How a nanobody meets an unannotated freshwater protein

The target is an unannotated protein from a freshwater metagenome, and the binder is a nanobody, a single antibody domain that holds its target mostly through three loops, CDR1, CDR2 and CDR3. All structures and binding effects here are computed, reasonable guesses rather than measurements. Residues are numbered sequentially along each chain shown.

Target sequence: MIKNGIATYPVLGVSIDMKYEGDGALISKSDKAILPGGPAALAGLKGGDIITKFEGRTINSAEELIVAIRAKSVGDKAVLTYIRNGVTSTATVTLQAGK
Starting nanobody sequence: QVQLVESGGGLVQAGGSLRLSCAASGRTISNYIVGWFRQAPGKEREIVGAILSSGGRTYYADSVRGRVTISRDYAQNTVYLQMNSLKPEDTAVYYCAAYEVGLDDSGLYKPDDDYWGQGTQVTVSS

A model of the two together, with the target as the first chain:
């Protein structure tokens, strides 16, 4: 995010757990992990979900998810794959502008 | 505090090559994701590629895949964008940005440390 201006970069509206060492990007289990009204909230994502694909690209780490999101534009729809309680699912998000 | 300065832009004929540099000062950026972005007149800024903070892994946008390489020089605190087989549509201002992969006490990504360079113009003529 640009420190001296309005951020125009796409965001998913989640807090990523950077301590997670498994494959994928873990959404934090904290109460604040999902931004209310944000793309993830609207798509039904929850804390504890592990994102494993984004727009057909395999996500092996939190940094890979960060890069994949930054490659999109605000307003883009994106399909992601996630694991919740061992069950693989998909969701479609519409990316919003970051703060 | 990190300052980024791009250099290496200029005018080049189609089919040519350029290497852009993103030199950092103030702090070592070895722990940062460093992304290269470009913006052509009248178009939105788009990612070109990125180098991750660990292992030297890279990402490239489909529009440039196979034609660009991003690398780090840890000793010089610099990230490079090597561009080959340049096309007129690569004409843009190129920016580097550094995203600190910082953690709070709970291990959550701390996004407040984005830094951007001023940009360097690349013009590719037919």
């Amino acid at each position: 995010m640009i420190k001296n201006g309005i951020a125009t970069y796409p965001v998913l509206g989640v807090s990523i757990d950077m301590k997670y060492e498994g494959d994928g990007a873990l959404i934090s289990k904290s109460d604040k992990a999902i931004l209310p009204g944000g793309p993830a909230a609207l798509a039904g994502l929850k804390g504890g979900d592990i994102i494993t694909k984004f727009e057909g690209r395999t996500i092996n780490s939190a940094e890979e998810l960060i890069v994949a999101i930054r490659a999109k534009s605000v307003g883009d729809k994106a399909v992601l794959t996630y694991i919740r309680n061992g069950v693989t699912s998909t969701a479609t998000v519409t990316l919003q502008a970051g703060k | 505090q990190v300052q980024l300065v791009e250099s290496g832009g200029g005018l080049v004929q189609a089919g040519g090559s350029l290497r852009l540099s993103c030199a950092a000062s103030g702090r070592t950026i070895s722990n940062y994701i460093v992304g290269w972005f470009r913006q052509a007149p009248g178009k939105e800024r788009e990612i070109v590629g990125a180098i991750l903070s660990s292992g030297g892994r890279t990402y490239y946008a489909d529009s440039v895949r196979g034609r660009v390489t991003i690398s780090r020089d840890y000793a010089q605190n610099t990230v490079y964008l090597q561009m080959n087989s340049l096309k007129p549509e690569d004409t843009a201002v190129y920016y580097c940005a550094a995203y600190e992969v910082g953690l709070d006490d709970s291990g959550l990504y701390k996004p407040d440390d984005d830094y951007w360079g001023q940009g360097t113009q690349v013009t590719v003529s037919s």

In the modelled starting complex, the nanobody leans on a target helix that runs through E63, I66, V67, R70 and A71, and on loops nearby. The helix offers both greasy and charged side chains. Binder I33 in CDR1 rests against E63, I66 and V67. In CDR2, A50 lies on V67, L52 on E63, and Y59 on the target's own R57 and V67. Binder S53 hydrogen-bonds to E63 through both backbone and side chain, and binder R57 forms a salt bridge with E64. CDR3 reaches further: Y99 covers R70, V101 meets E63, L103 meets M18, and Y109 touches M18 and I66. G107 and Y109 pair backbone to backbone with M18 and I16, while D113 and D114 form salt bridges with K3 and R70.

The first variant makes three replacements, R57G in CDR2 with L108F and Y109E in CDR3, and is computed to be neither favorable nor unfavorable, so the start remains the running best. Binder R57 gives up its salt bridge with E64, and the whole pose shifts. F108 now lies on G13, V14 and A33 instead of D17 and S28. E109 leaves M18 and I66 for V11 and L12, and its side chain hydrogen-bonds to the backbone of L12, G13 and V14. The backbone pairings at 107 and 109 disappear. The new contacts may roughly repay the lost ones.

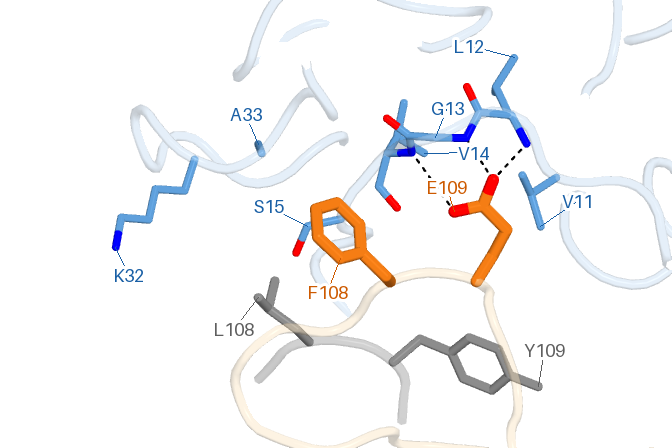
Y109E and L108F near target residues V11, L12, G13, V14, S15, K32 and A33, with the old side chains gray, the new ones orange, the target blue, and the old binder laid onto the new pose. Dashes in these pictures mark polar contacts in a single prediction; the text goes by what most predictions agree on, which may be fewer bonds.

The next variant combines L52W in CDR2 with Y109L and D112E in CDR3, and is expected to be a much weaker binder than the start, which is kept. Before the change, L52 rests on E63, Y109 holds M18, I66 and the backbone of I16, and D112 has no lasting contact. Afterwards the model cannot place the binder reliably, so no new contacts can be read. Tryptophan is far bulkier than leucine and may not fit at 52, but three changes arrive together.

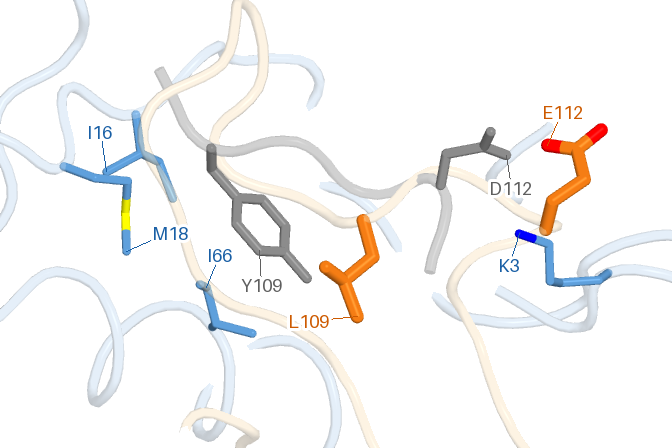
Y109L and D112E laid onto the earlier design's pose, near target residues K3, I16, M18 and I66.

Another variant carries I33L in CDR1, A50F in CDR2 and G107H in CDR3, and is predicted to diminish binding greatly; the start is still the one to build on. I33 normally covers E63, I66 and V67, A50 sits against V67, and G107 pairs with the backbone of M18. With the replacements, the placement becomes untrustworthy. One possible cause is crowding, since phenylalanine is much larger than the small alanine it replaces.

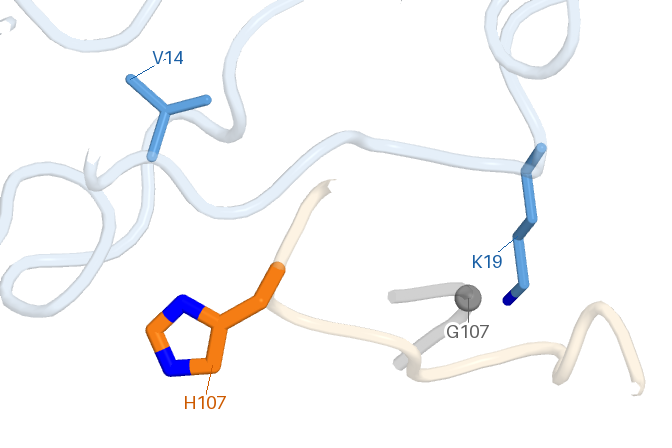
G107H laid onto the earlier design's pose, near target residues V14 and K19.

Two CDR3 replacements, Y99W and D112S, make up the following variant, which is expected to be a stronger binder and becomes the running best. Y99 lies on R70 alone, whereas W99 covers both I66 and R70. D112 has no steady partner, and S112 only grazes R70. The added contact with greasy I66 may help, though the two replacements are not tested apart.

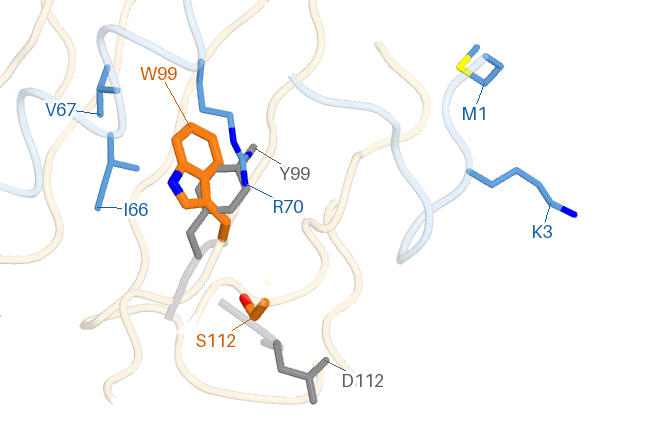
Y99W and D112S near target residues M1, K3, I66, V67 and R70.

Built on that design, a variant with S54F in CDR2 and V101F and Y109F in CDR3 is computed to be unfavorable, and it is set aside. The contacts hardly change. F54 skims E63 just as S54 does, F101 still rests on E63, and F109 keeps M18, I66 and the backbone pairing with I16. Nothing in these contacts explains the predicted loss.

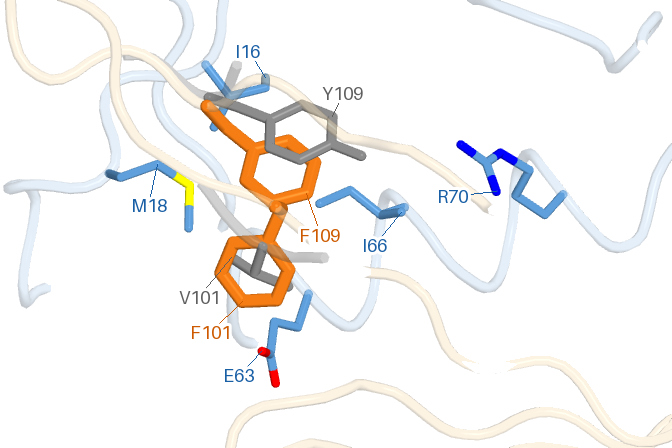
Y109F and V101F near target residues I16, M18, E63, I66 and R70.

A further variant joins S54V in CDR2 to G107F and D113W in CDR3, and is expected to be a far weaker binder, so the running best does not change. G107 loses its backbone pairing with M18, and F107 merely brushes K32. The pose moves, and L103 and L108 let go of M18, D17 and S28. V54 adds nothing beyond S54's light touch on E63, and W113 finds no lasting partner. A bulky ring in place of glycine may force the shift.

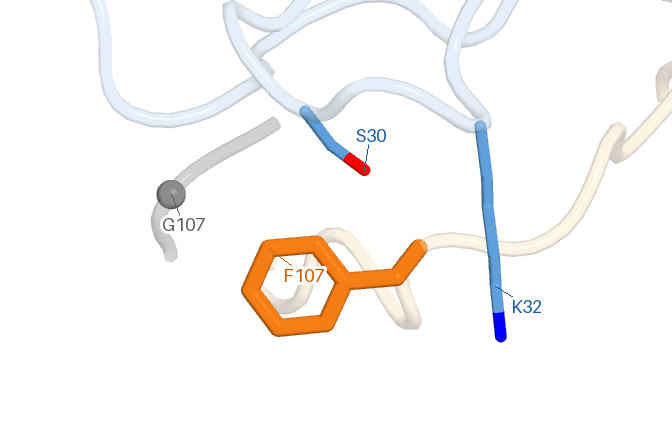
G107F near target residues S30 and K32, with the old binder laid onto the new pose.

Next come G107N, D114W and Y115N, all toward the far part of CDR3, in a variant predicted to boost binding; it becomes the running best. The pose shifts again. The salt bridge from D114 to R70 gives way to W114 lying against the same arginine. N107 only grazes I16, so the pairing with M18 is gone, and position 115 has no steady contact before or after. Elsewhere, F37 reaches R70, Y109 reaches L35, and the backbone of P111 hydrogen-bonds to Y9, while W99 leaves R70, L103 leaves M18 and L108 leaves D17. Broad aromatic rings often stack well on arginine, which may be part of the gain.

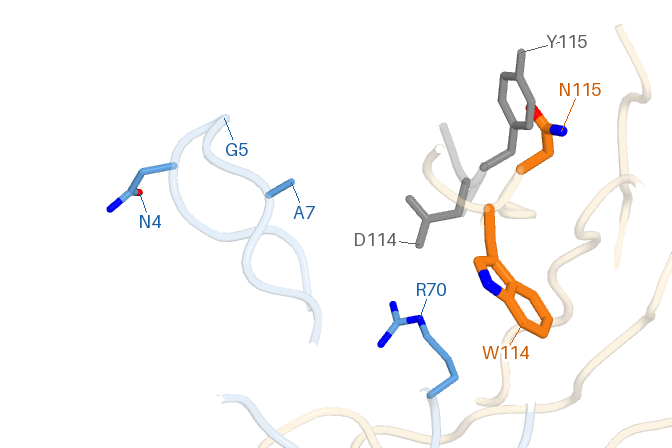
D114W and Y115N near target residues N4, G5, A7 and R70.

On this design, a variant with R57H in CDR2 and N107Y and Y109G in CDR3 is computed to be strongly unfavorable and is not carried forward. H57 loses the salt bridge with E64. Y107 gains G13, L35 and a backbone pairing with V14, but G109 only skims Y9 and R70, where Y109 had held V14 and L35. P111 also loses its bond to Y9, though W99 regains R70 in the shifted pose. Glycine has no side chain to replace tyrosine's surface, and Y107 may not make up for it.

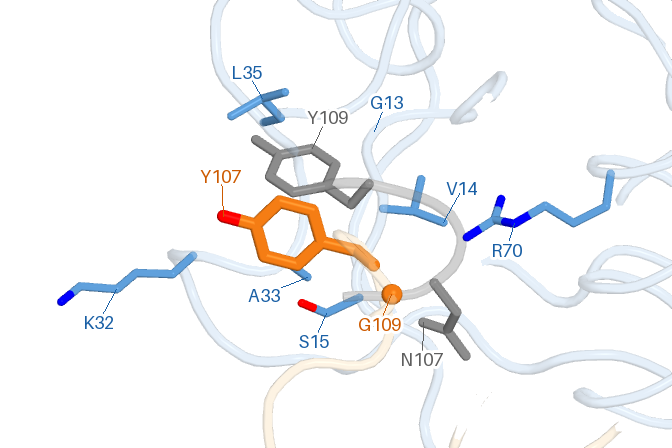
N107Y and Y109G near target residues G13, V14, S15, K32, A33, L35 and R70, with the old binder laid onto the new pose.

I33V in CDR1, Y59F in CDR2 and P111K in CDR3 form a variant that is expected to bind much more weakly, and the running best stands. V33 keeps E63 but loses I66 and V67. F59 still covers the target's R57 and V67, trading A71 for A68. K111 gives up both Y9 and V11, and F37 comes away from R70. Valine is smaller than isoleucine, which may be why it reaches less of the helix.

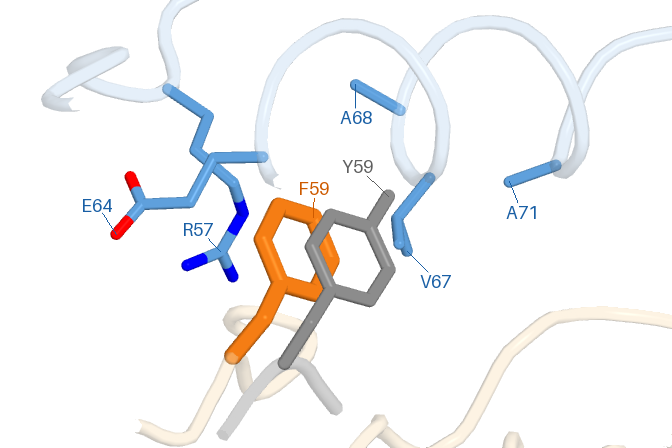
Y59F near target residues R57, E64, V67, A68 and A71.

The next variant changes CDR2 alone, with A50F and Y59S, and is predicted to diminish binding severely, so it is dropped. A50 had nestled on V67, and Y59 had covered the target's R57, V67 and A71. The model now finds no dependable arrangement. Serine is small and polar, and probably cannot stand in for tyrosine's broad ring, while phenylalanine may again crowd position 50.

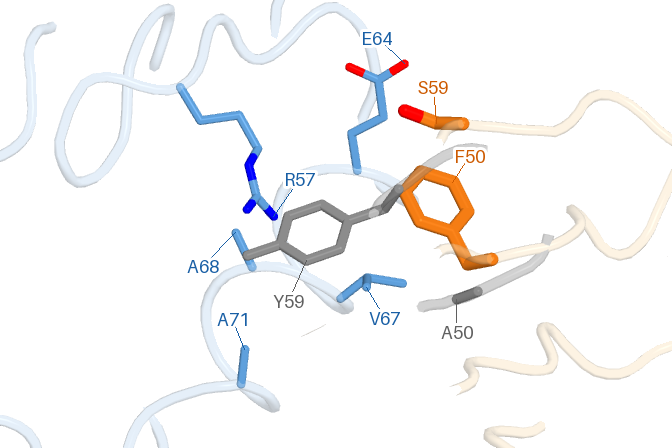
Y59S and A50F near target residues R57, E64, V67, A68 and A71.

S53G in CDR2 and L108F in CDR3 give a variant that is computed to be highly unfavorable, leaving the running best in place. S53 bonds to E63 through backbone and side chain, and L108 rests on V14 and I16. The predicted placement falls apart, so the new contacts are unknown. Glycine cannot supply the side-chain hydrogen bond, which is one likely cost.

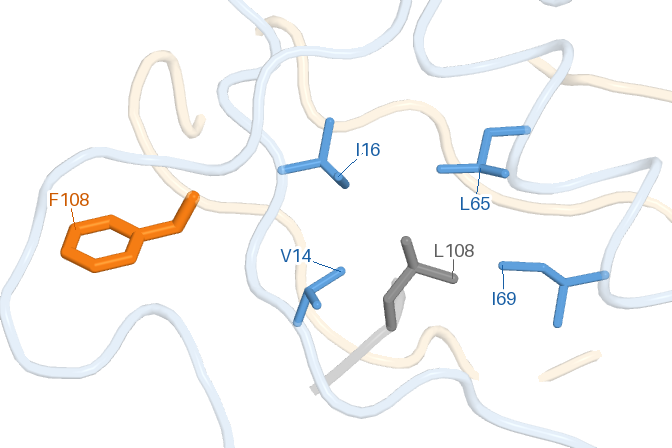
L108F laid onto the earlier design's pose, near target residues V14, I16, L65 and I69.

Three CDR3 replacements follow, N107G, W114E and N115Y, in a variant expected to be a weaker binder, which does not displace the running best. E114 forms a salt bridge with R70 where W114 had lain on it, and G107 pairs with the backbone of M18. As the pose shifts, W99 reaches R70, L103 reaches M18 and L108 reaches D17. Against that, I33 and W99 lose I66, and Y109 loses L35. The polar gains may not repay the lost greasy contact.

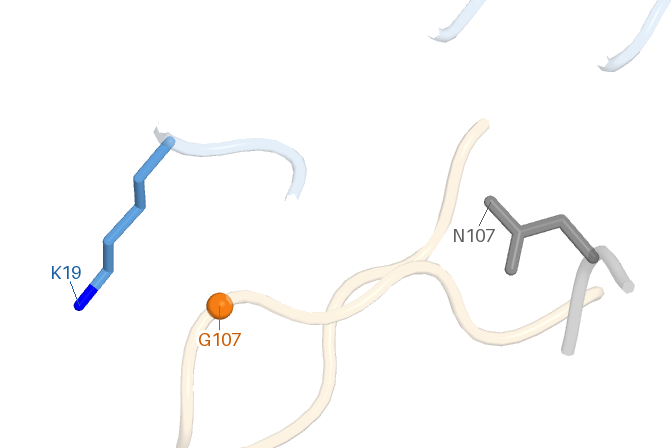
N107G near target residue K19, with the old binder laid onto the new pose.

L52T in CDR2 and L103N in CDR3 make a variant that is predicted to diminish binding by a wide margin; the earlier design is retained. T52 keeps E63 but loses E64, and N103 grazes M18 and K19 much as L103 had grazed M18. Binder D104 even gains a salt bridge with K19, without rescuing the prediction. Threonine offers less greasy surface than leucine, a plausible part of the loss.

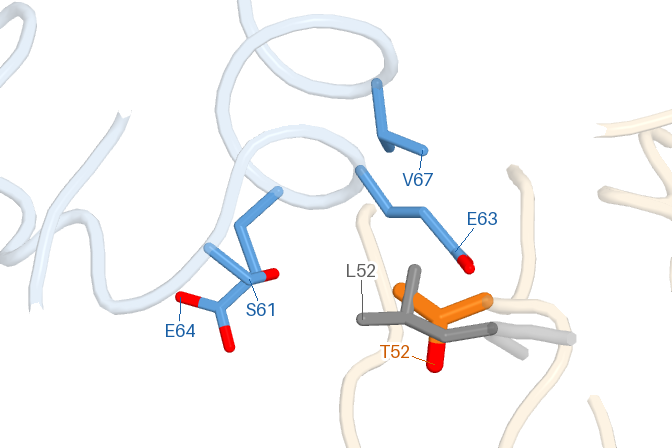
L52T near target residues S61, E63, E64 and V67.

A variant with R57Y and Y59E in CDR2 and W114D in CDR3 is expected to be a far weaker binder and goes no further. Y57 has no steady contact, so the bridge to E64 is lost. E59 forms a salt bridge with the target's R57 but drops V67 and A71, and binder D62 loses its own bridge to that arginine. D114 again pairs with R70 by charge, and in the shifted pose W99 gains R70 and L108 gains I66. A charged glutamate is a poor substitute for tyrosine against greasy V67 and A71, which may matter here.

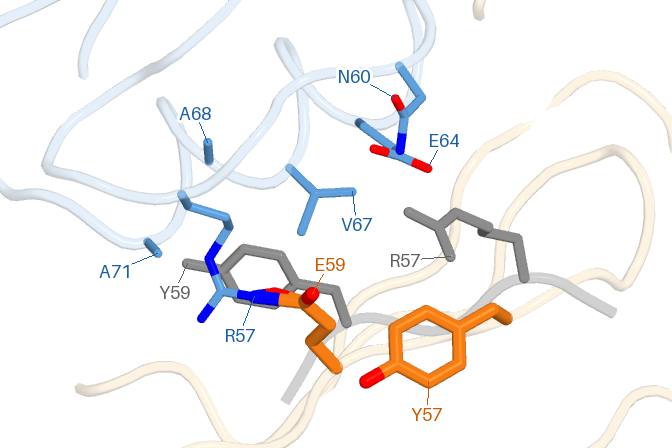
Y59E and R57Y near target residues R57, N60, E64, V67, A68 and A71.

The following variant brings L52R and R57S in CDR2 and L108W in CDR3, and is computed to be very unfavorable, so nothing is carried over. L52 had rested on E63 and E64, binder R57 had bridged to E64, and L108 had covered V14 and I16. No reliable placement remains. Arginine at 52 might seem suited to two acidic neighbours, but it gives up leucine's greasy character, and that may cost more.

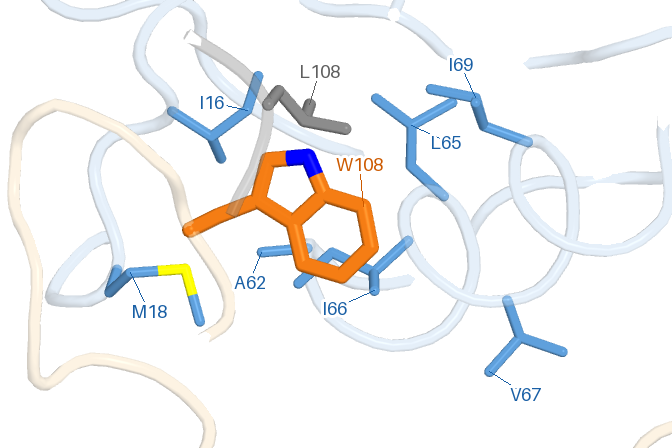
L108W laid onto the earlier design's pose, near target residues I16, M18, A62, L65, I66, V67 and I69.

W99Y, L103Y and K110Y, all in CDR3, produce a variant that is predicted to boost binding and becomes the running best. Y99 stays on I66, as W99 did. Y103 loses even the light touch on M18. K110 had no steady partner, whereas Y110 lies on L35 and K99. Nearby, L108 gains S15, and Y109 gains K32 and A33. Tyrosine offers an aromatic face where the old lysine shared its charge with K99, a likely but unproven source of the gain.

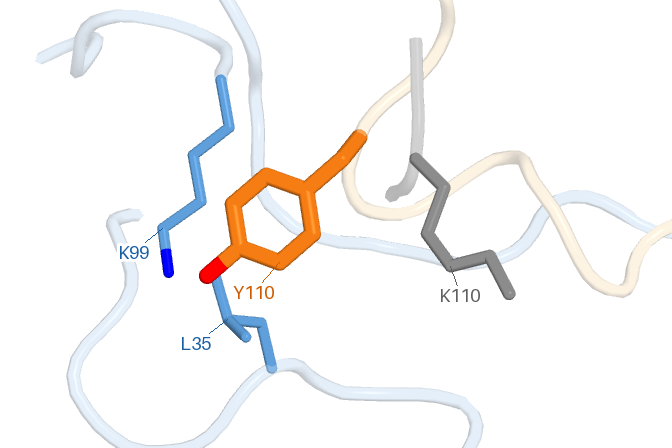
K110Y near target residues L35 and K99.

In CDR2, L52K and R57H define a variant that is expected to bind far more weakly, and it is left behind. L52 had rested on E63, and binder R57 had bridged to E64. The model again loses a dependable placement. Lysine carries a charge opposite to that of E63, but it lacks leucine's compact greasy surface, and histidine is usually a weaker charged partner than arginine. Either could contribute.

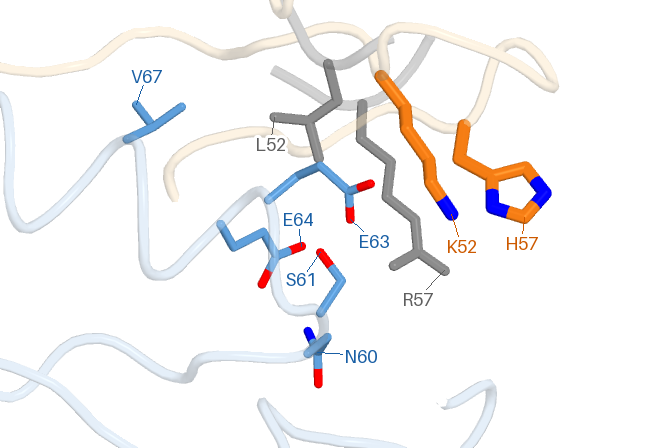
L52K and R57H near target residues N60, S61, E63, E64 and V67.

G102D and Y109I, both in CDR3, give a variant computed to be neither better nor worse, so the running best is kept. D102 skims M18 as G102 does. I109 holds V14, A33 and L35 and gains S15, but gives up K32, I34 and the side-chain hydrogen bond to the backbone of K32. Isoleucine's greasy surface may offset that lost bond.

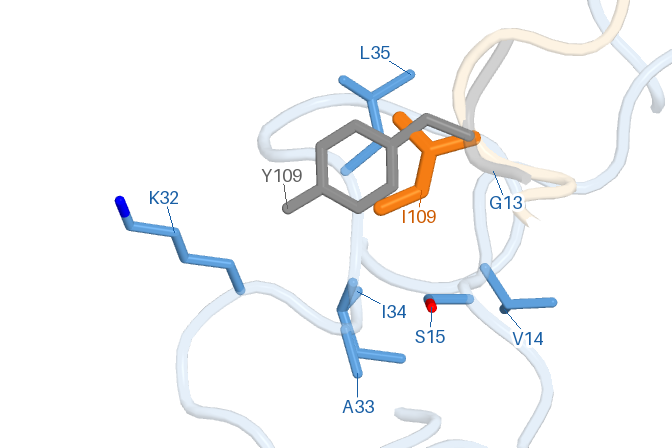
Y109I near target residues G13, V14, S15, K32, A33, I34 and L35.

The overall best is the variant that introduced W99Y, L103Y and K110Y. Relative to the start it carries L103Y, G107N, K110Y, D112S, D114W and Y115N, with position 99 back to its original tyrosine. It is expected to be a much stronger binder than the start.

Final nanobody sequence: QVQLVESGGGLVQAGGSLRLSCAASGRTISNYIVGWFRQAPGKEREIVGAILSSGGRTYYADSVRGRVTISRDYAQNTVYLQMNSLKPEDTAVYYCAAYEVGYDDSNLYYPSDWNWGQGTQVTVSS

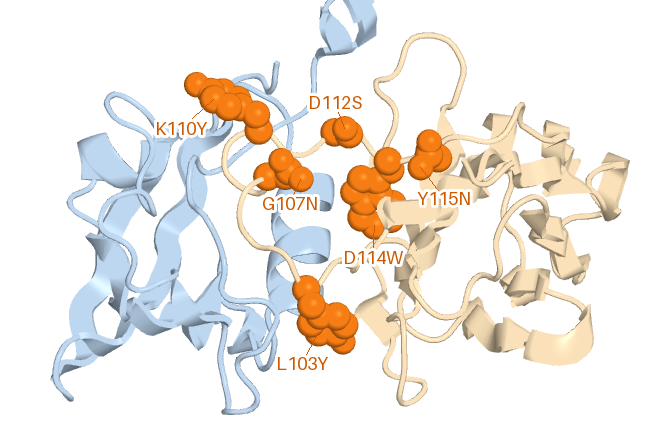
The whole final complex, with the target pale blue, the binder pale orange, and the side chains that differ from the start shown as orange spheres.

What does this target want from a binder? The predictions favor a compact, mostly greasy CDR1 and CDR2 surface on the helix. I33 suits E63, I66 and V67, and both smaller and reshaped substitutes appear only in much weaker variants. Position 50 favors a small residue, as phenylalanine fails in both variants that carry it. Leucine looks best at 52, where tryptophan, threonine, arginine and lysine all accompany large losses. Y59 and S53 also seem worth keeping. The salt bridge from binder R57 to E64 is sensible but not clearly essential, since R57G appears in a variant level with the start.

In CDR3, the predictions favor an aromatic residue at 99 over I66, tryptophan at 114 against R70, and tyrosine at 110 over L35 and K99. Asparagine at 107 accompanies a gain, while histidine, phenylalanine and tyrosine there accompany large losses. Position 109 is more forgiving: glutamate and isoleucine appear in variants that hold level, but glycine and leucine appear in much weaker ones. Leucine remains the safer choice at 108, and P111 is best left alone.

The main things to avoid are bulk at 50, charge at 52, and trading greasy contact for a lone salt bridge. Since every variant changes several residues at once, these are leanings to test one position at a time, not settled rules.